A helical minibinder against the methyltransferase RsmD

The starting design is a 72-residue, three-helix minibinder that sits mainly through its second helix on the 16S rRNA (guanine(966)-N(2))-methyltransferase RsmD from Bacillota. All structures and binding effects described here are computed, and none is measured in the laboratory.

Target sequence: MRIISGRARGTKLYSPKNDNIRPTSDKIKESIFNILQPITPEAVVLDLFAGSGGIGLEFASRGAKKVYFVDNSRDSIDLIRKNIAKCRFEDQSIVMNLDFEAALSVARRDNIRFDYIFIDPPYAAFKNMQLMDRIFDDKLITDGGVIILEVEKDENPEFNKTGISLKEKIYGRTKIIIITGG

Starting design: DQERRLQELVDRAKAELERVRREAKDPSELVEGMNAVYDRFIEAVRRETGDYGDDSLAEDLFAELLAEVARR

Predicted starting complex, target first:
Amino acid sequence: MRIISGRARGTKLYSPKNDNIRPTSDKIKESIFNILQPITPEAVVLDLFAGSGGIGLEFASRGAKKVYFVDNSRDSIDLIRKNIAKCRFEDQSIVMNLDFEAALSVARRDNIRFDYIFIDPPYAAFKNMQLMDRIFDDKLITDGGVIILEVEKDENPEFNKTGISLKEKIYGRTKIIIITGG
Amino acid sequence: DQERRLQELVDRAKAELERVRREAKDPSELVEGMNAVYDRFIEAVRRETGDYGDDSLAEDLFAELLAEVARR
């Protein structure tokens, strides 16, 4: 797992010793960023189930101003902090050892608006979360912002928000959903 | 011939992708513009090759094109 582009290009990230269920592959990460590049200037980013921090650090490497890394696993938080230090992005990074609901509450309380929100939840945590409705209702995404959702290819998340646009791309067993318009 | 016409479709899609990247004002416009180019390209390749719903050639061509444009 490595940083593909930007200021930390080529940096190999520390990864879990047990390949856990699904770090986003370098190929999927490259495909996501081929669509998103160039990253908007002064971007504020949320990596909501950050894991190793690979997606958030790619945003930082490509010029994001601030990246929030959220995970409720102590092992993930330790890994994220090591990888932030390896990439030298301490000044751009906020690490939150919280479950996702608490992290979203903090973001709403502090009136943080994100230009990019990346969501790769554990399978059991995703169902019936209504996460997208909360992001829109609490105004956590900017008007021109983008949400990137990584799920299994057979998942079909439901949203109550009208006027949004969805584009899906399948990579083997993984589906990437990019959501605009909210 | 068909090979020449396919190359013309690729060249057109490349120019459209480059324009979207230059002109988009925010992340949503960028993504929506990229998606529009993708949809037009897939449809154009279907018409050229015979419209079976096997888009694997078009998908491979577009993925390589998108990666090429992104590397610049």

At the beginning of helix 2, binder Pro27, Leu30 and Val31 rest on a largely hydrophobic target patch that includes Ile35, Leu36, Tyr116, Val146 and Ile178. Beside it, binder Ser28 hydrogen-bonds to a target loop and Glu32 to target Thr180. Binder Asp39 and Glu59 form salt bridges with target Lys167 and Lys169, respectively. From the other helices, binder Arg21 meets target Gln37 and Pro38, while binder Leu66 and Ala70 lie against target Asn34. Each candidate is compared with the baseline, the best design up to that point.

1. The edit L30F replaces a helix 2 leucine that rests on target Leu36. It is predicted to hurt binding severely. The candidate has no reliable placement on the target, so its contacts are unknown, but the rigid aromatic ring may be too bulky for the leucine's space.

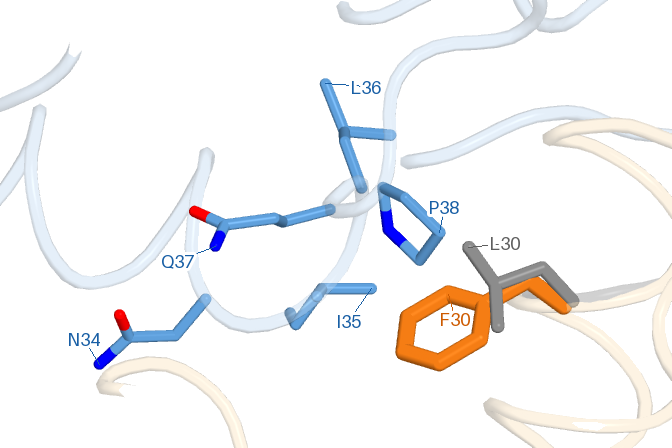
L30F is overlaid on the baseline pose near target Ile35, Leu36 and Pro38, with the old side chain gray, the new one orange and target residues blue. The close-ups each come from a single predicted structure, whose polar contacts are dashed; the text goes by what most predictions agree on, which may be fewer bonds.

2. This candidate combines V31G and D51L. Binder Val31 contacts target Ile35, Val146, Ile178 and Thr180, whereas Asp51, in a binder loop, has no lasting partner. The prediction is greatly reduced binding, with no trustworthy bound arrangement. Glycine removes a central hydrophobic side chain and tends to loosen helices, making it the likelier cause, though the edits are not separated.

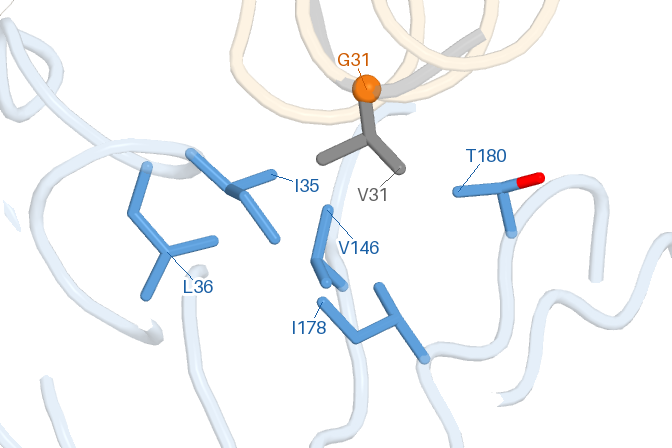
V31G is overlaid on the baseline pose beside target Ile35, Val146, Ile178 and Thr180.

3. P27Q and V31W change the same valine along with binder Pro27, which sits against target Thr40, Tyr116 and Val146. Together they render the modelled binder far less sticky toward the target, and its position becomes uncertain. Tryptophan may overfill the patch while glutamine brings a polar group to it, but neither can be blamed alone.

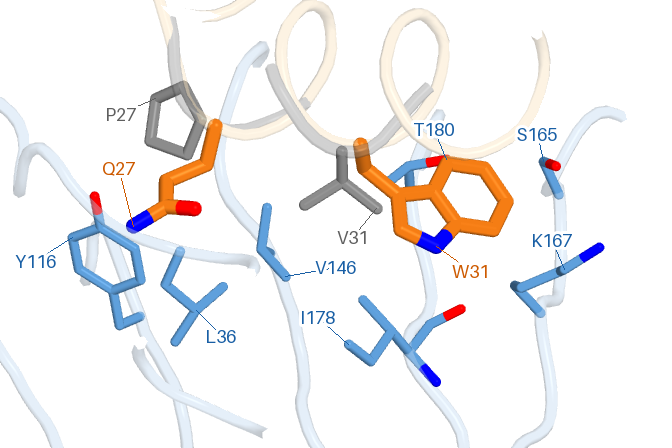
P27Q and V31W are superimposed on the baseline pose near target Tyr116, Val146 and Ile178.

4. D26M alters the loop residue just before helix 2, which touches target Gly144. Predicted binding is sharply down, and no dependable complex emerges. A short polar side chain here can cap the helix by accepting a hydrogen bond from its backbone, so methionine may leave the first turn poorly supported.

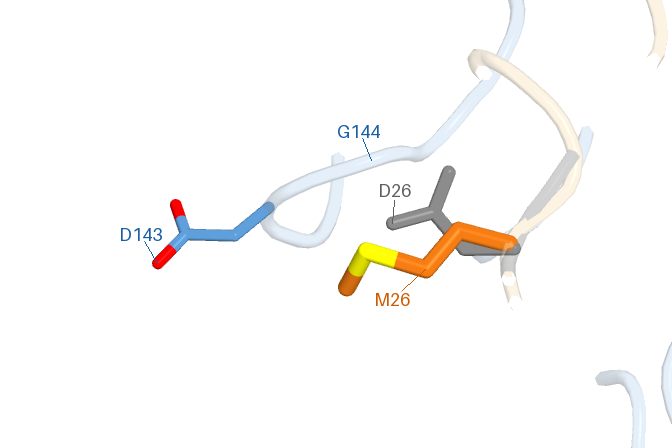
D26M is shown with target Asp143 and Gly144.

5. Y38E replaces a helix 2 tyrosine that leans on target Lys167. The computed result is a gain over the baseline. Binder Glu38 forms salt bridges with both target Lys167 and Lys169, and binder Leu66 gains contact with target Ile35. A carboxylate probably suits this pair of positive charges better than an aromatic ring does. Y38E is carried forward.

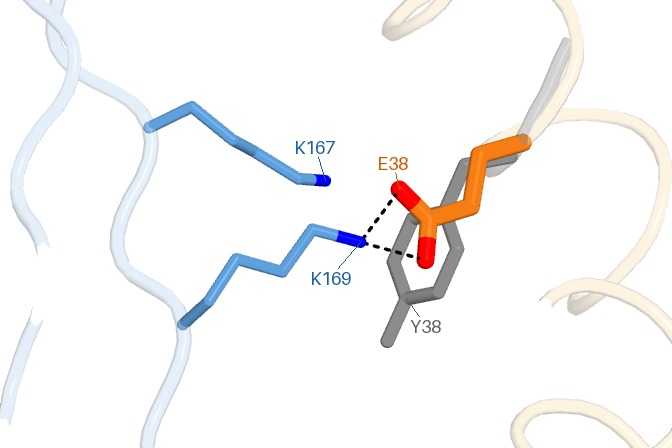
Y38E is shown with target Lys167 and Lys169.

6. P27Q now comes alone, removing the proline ring from target Thr40, Tyr116 and Val146. The predicted verdict for binding is impairment. Binder Gln27 still touches target Tyr116 and Val146 and hydrogen-bonds to Tyr116 and the Leu36 backbone. However, binder Leu30 loses target Leu36, and binder Val31 loses target Val146 and Ile178. The new polar bonds apparently fail to repay the disturbed packing.

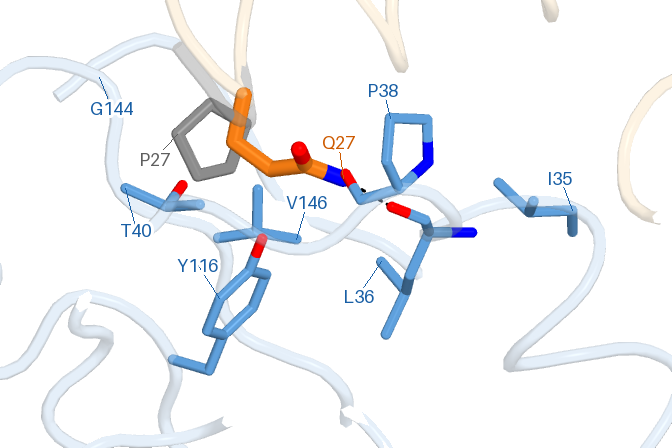
P27Q is shown among target Leu36, Thr40, Tyr116 and Val146.

7. S28M replaces a serine that hydrogen-bonds to the backbone of target Gly144 and Gly145 and lies against Thr180. In the model, this hurts binding badly and leaves no credible placement. Methionine lacks the hydroxyl and is probably too long for such a close approach to the target loop.

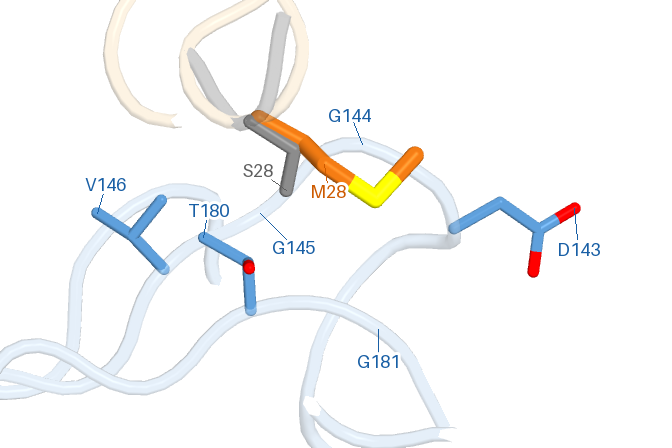
S28M is shown beside target Gly144, Gly145 and Thr180.

8. S28E puts a charged side chain in place of the same loop-binding serine. Predicted binding is again much reduced, and the bound position is unresolved. Taken with methionine, this suggests that polarity is not enough and that the site needs serine's small size, its hydrogen-bond donor, or both.

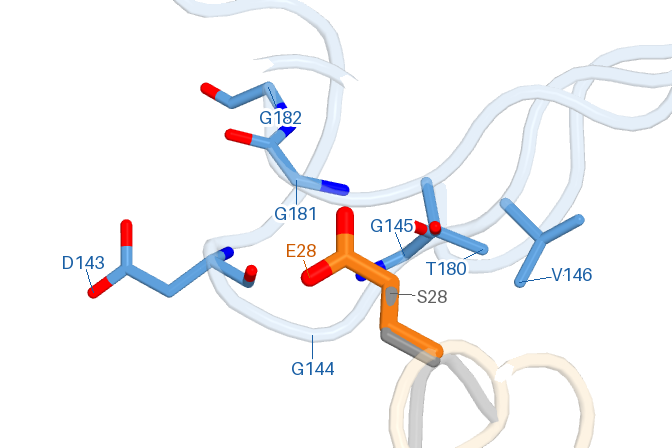
S28E is overlaid on the baseline pose beside target Gly144, Gly145 and Thr180.

9. L66D changes a helix 3 leucine that covers target Asn34 and Ile35. It makes the binder far less sticky in the prediction, which yields no reliable complex. A likely reason is the cost of stripping water from a carboxylate to set it against a partly nonpolar surface.

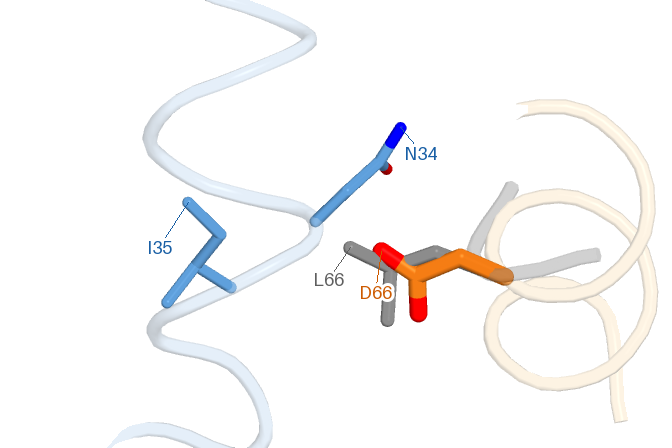
L66D is superimposed on the baseline pose next to target Asn34 and Ile35.

10. D26S exchanges the loop aspartate beside target Gly144 for serine. Computed binding is up by a large margin. Binder Ser26 keeps that contact, while binder Val31 loses target Val146, so the contacts do not explain the gain. Serine may preserve the helix cap that methionine cannot provide, while removing a negative charge near target Asp143. D26S joins Y38E in the baseline.

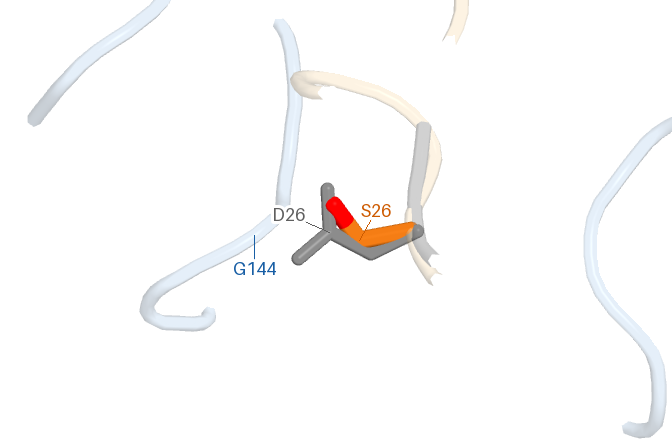
D26S is shown with target Gly144.

11. L66V and A70N alter two helix 3 residues that touch target Asn34, with the leucine also reaching Ile35. The predicted result is a loss relative to the baseline. Binder Asn70 hydrogen-bonds to target Asn34 and Gln37, but binder Val66 no longer reaches target Ile35, and binder Leu30 slips from target Leu36. Lost hydrophobic contact may outweigh the added bonds, although each edit's share is unknown.

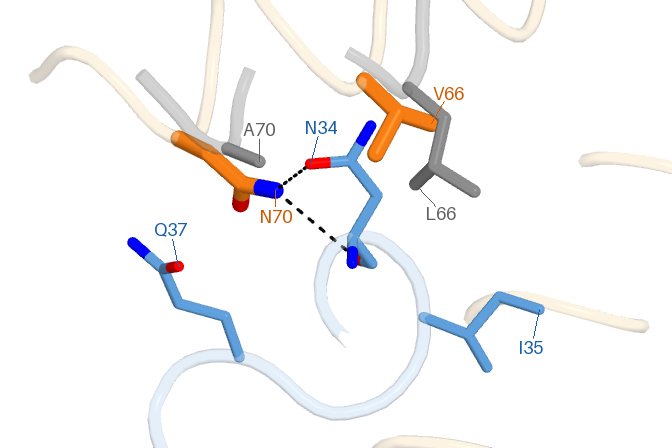
L66V and A70N are shown with target Asn34, Ile35 and Gln37.

12. D39E lengthens the helix 2 aspartate that pairs with target Lys167. The verdict for modelled binding is essentially no change, and the baseline keeps aspartate. Binder Glu39 holds no persistent target contact, which suggests that this salt bridge is dispensable, perhaps because binder Glu38 already engages the same lysine.

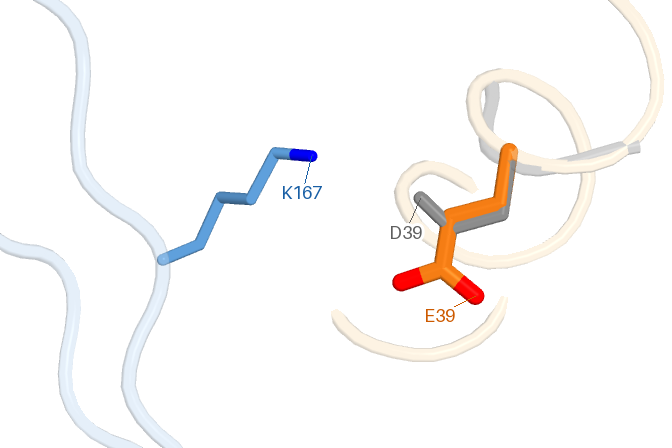
D39E is shown with target Lys167.

13. P27V substitutes another small hydrophobic residue for the proline on target Thr40, Tyr116 and Val146. It is predicted to harm binding greatly, and the candidate cannot be placed with confidence. Since glutamine also falls short here, the ring's shape and its constraint on the start of the helix probably matter beyond simple hydrophobicity.

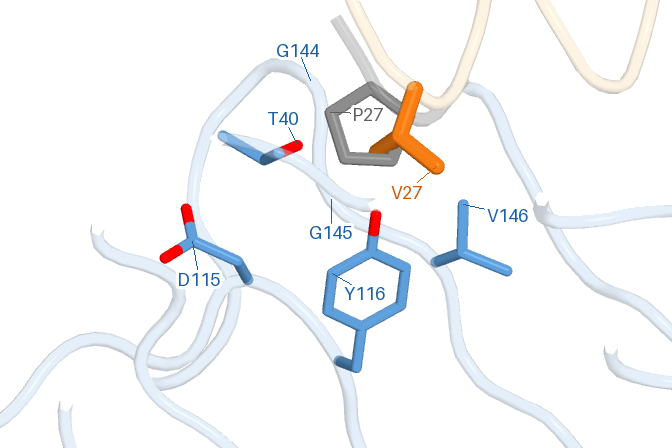
P27V is shown among target Thr40, Tyr116 and Val146.

14. E38Q and E64R change the glutamate that bridges target Lys167 and Lys169 and a helix 3 glutamate with no regular target partner. The prediction is reduced binding. Binder Gln38 only grazes target Lys167, and binder Arg64 finds no stable contact. Loss of the salt bridges is the simplest explanation, though the arginine's added positive charge could contribute.

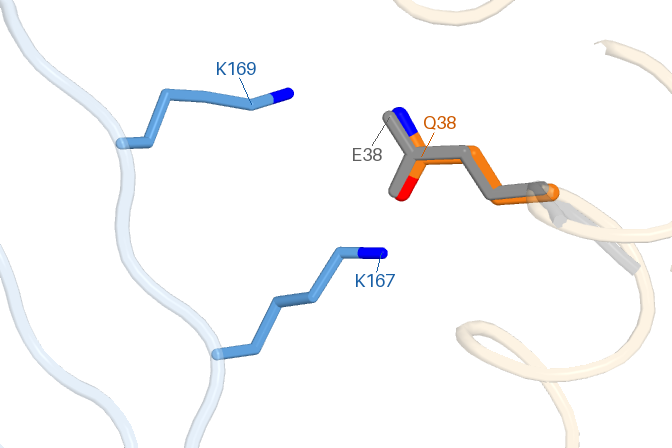
E38Q is shown with target Lys167 and Lys169.

15. N35E and A70G replace binder residues that rest on target Lys167 and Asn34, respectively. The pair leaves the modelled binder less sticky. Binder Glu35 touches the lysine without forming a salt bridge, and binder Gly70 gives up target Asn34 and merely brushes Gln37. Losing alanine's methyl group may cost both packing and helix stability, but its effect is not isolated.

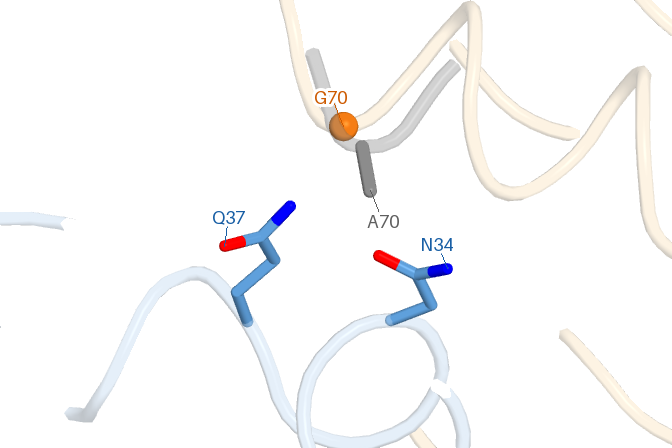
A70G is shown with target Asn34 and Gln37.

16. M34V and A67G shrink two peripheral residues: binder Met34 lightly touches target Ile35, and binder Ala67 lightly touches target Asn34. Predicted binding is up. Both replacements keep these faint contacts, while binder Val31 regains target Val146. Smaller side chains may let helix 2 settle more closely, but the contacts offer little further explanation and neither edit can take the credit alone. Both are carried forward.

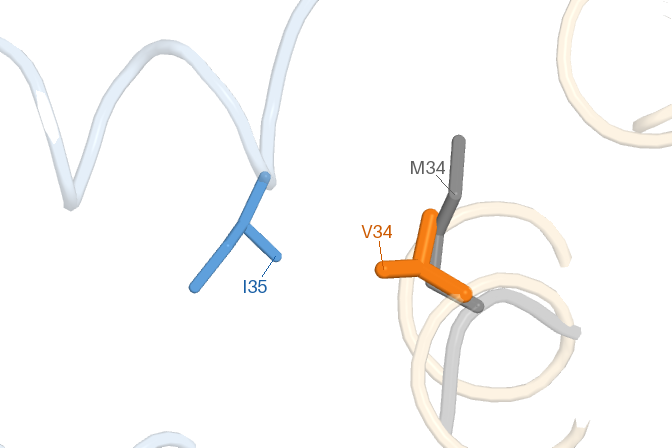
M34V is shown with target Ile35.

17. L30F and N35W enlarge binder Leu30, which now only skims target Ile35 through Pro38, and binder Asn35, which touches target Lys167. The computed result is a loss against the baseline. Binder Phe30 presses on that whole stretch, and Trp35 spreads over target Ser165, Leu166, Lys167, Ile178 and Thr180. Yet binder Ser28 loses its bond to target Gly145, and binder Val31 loses target Val146 and Ile178. The two rings together may prop the helix away from its central contacts.

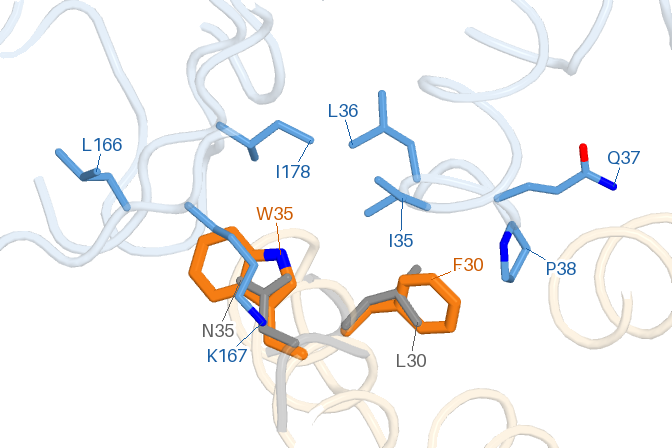
L30F and N35W are shown with target Ile35, Leu36, Pro38, Lys167 and Ile178.

The best design overall is candidate 16, which carries D26S, M34V, Y38E and A67G. It is predicted to bind far better than the starting design, and its interface is modelled with confidence.

Final design: DQERRLQELVDRAKAELERVRREAKSPSELVEGVNAVEDRFIEAVRRETGDYGDDSLAEDLFAELLGEVARR

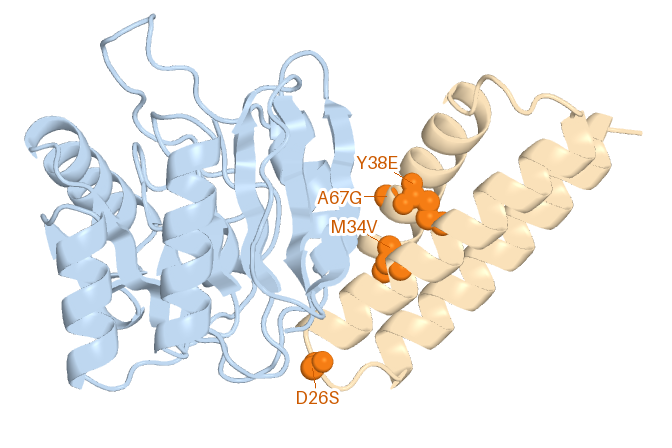
The final complex is shown with the target in pale blue, the binder in pale orange and the side chains that differ from the start as orange spheres.

The predictions favor a binder anchored by compact residues at the start of helix 2. Binder Pro27 fits against target Thr40, Tyr116 and Val146, binder Ser28 bonds to the backbone of target Gly144 and Gly145, and binder Val31 covers target Ile35, Val146, Ile178 and Thr180. Just ahead of them, position 26 does best with a small, neutral, polar serine. Farther along, the predictions favor a negative charge at binder position 38 to engage target Lys167 and Lys169, whereas the salt bridge from position 39 appears to matter little. On helix 3, they favor a leucine at 66 that reaches target Ile35 and, less certainly, alanine at 70. The smaller binder residues Val34 and Gly67 are supported only as a pair.

The same predictions argue against replacing the proline, placing long side chains at binder positions 26 or 28, putting aspartate at 66, or crowding positions 30, 31 and 35 with aromatic rings, although the evidence at 31 and 35 comes only from combined edits. Extra hydrogen bonds or broader contact are not expected to strengthen binding when they come at the expense of the existing hydrophobic fit.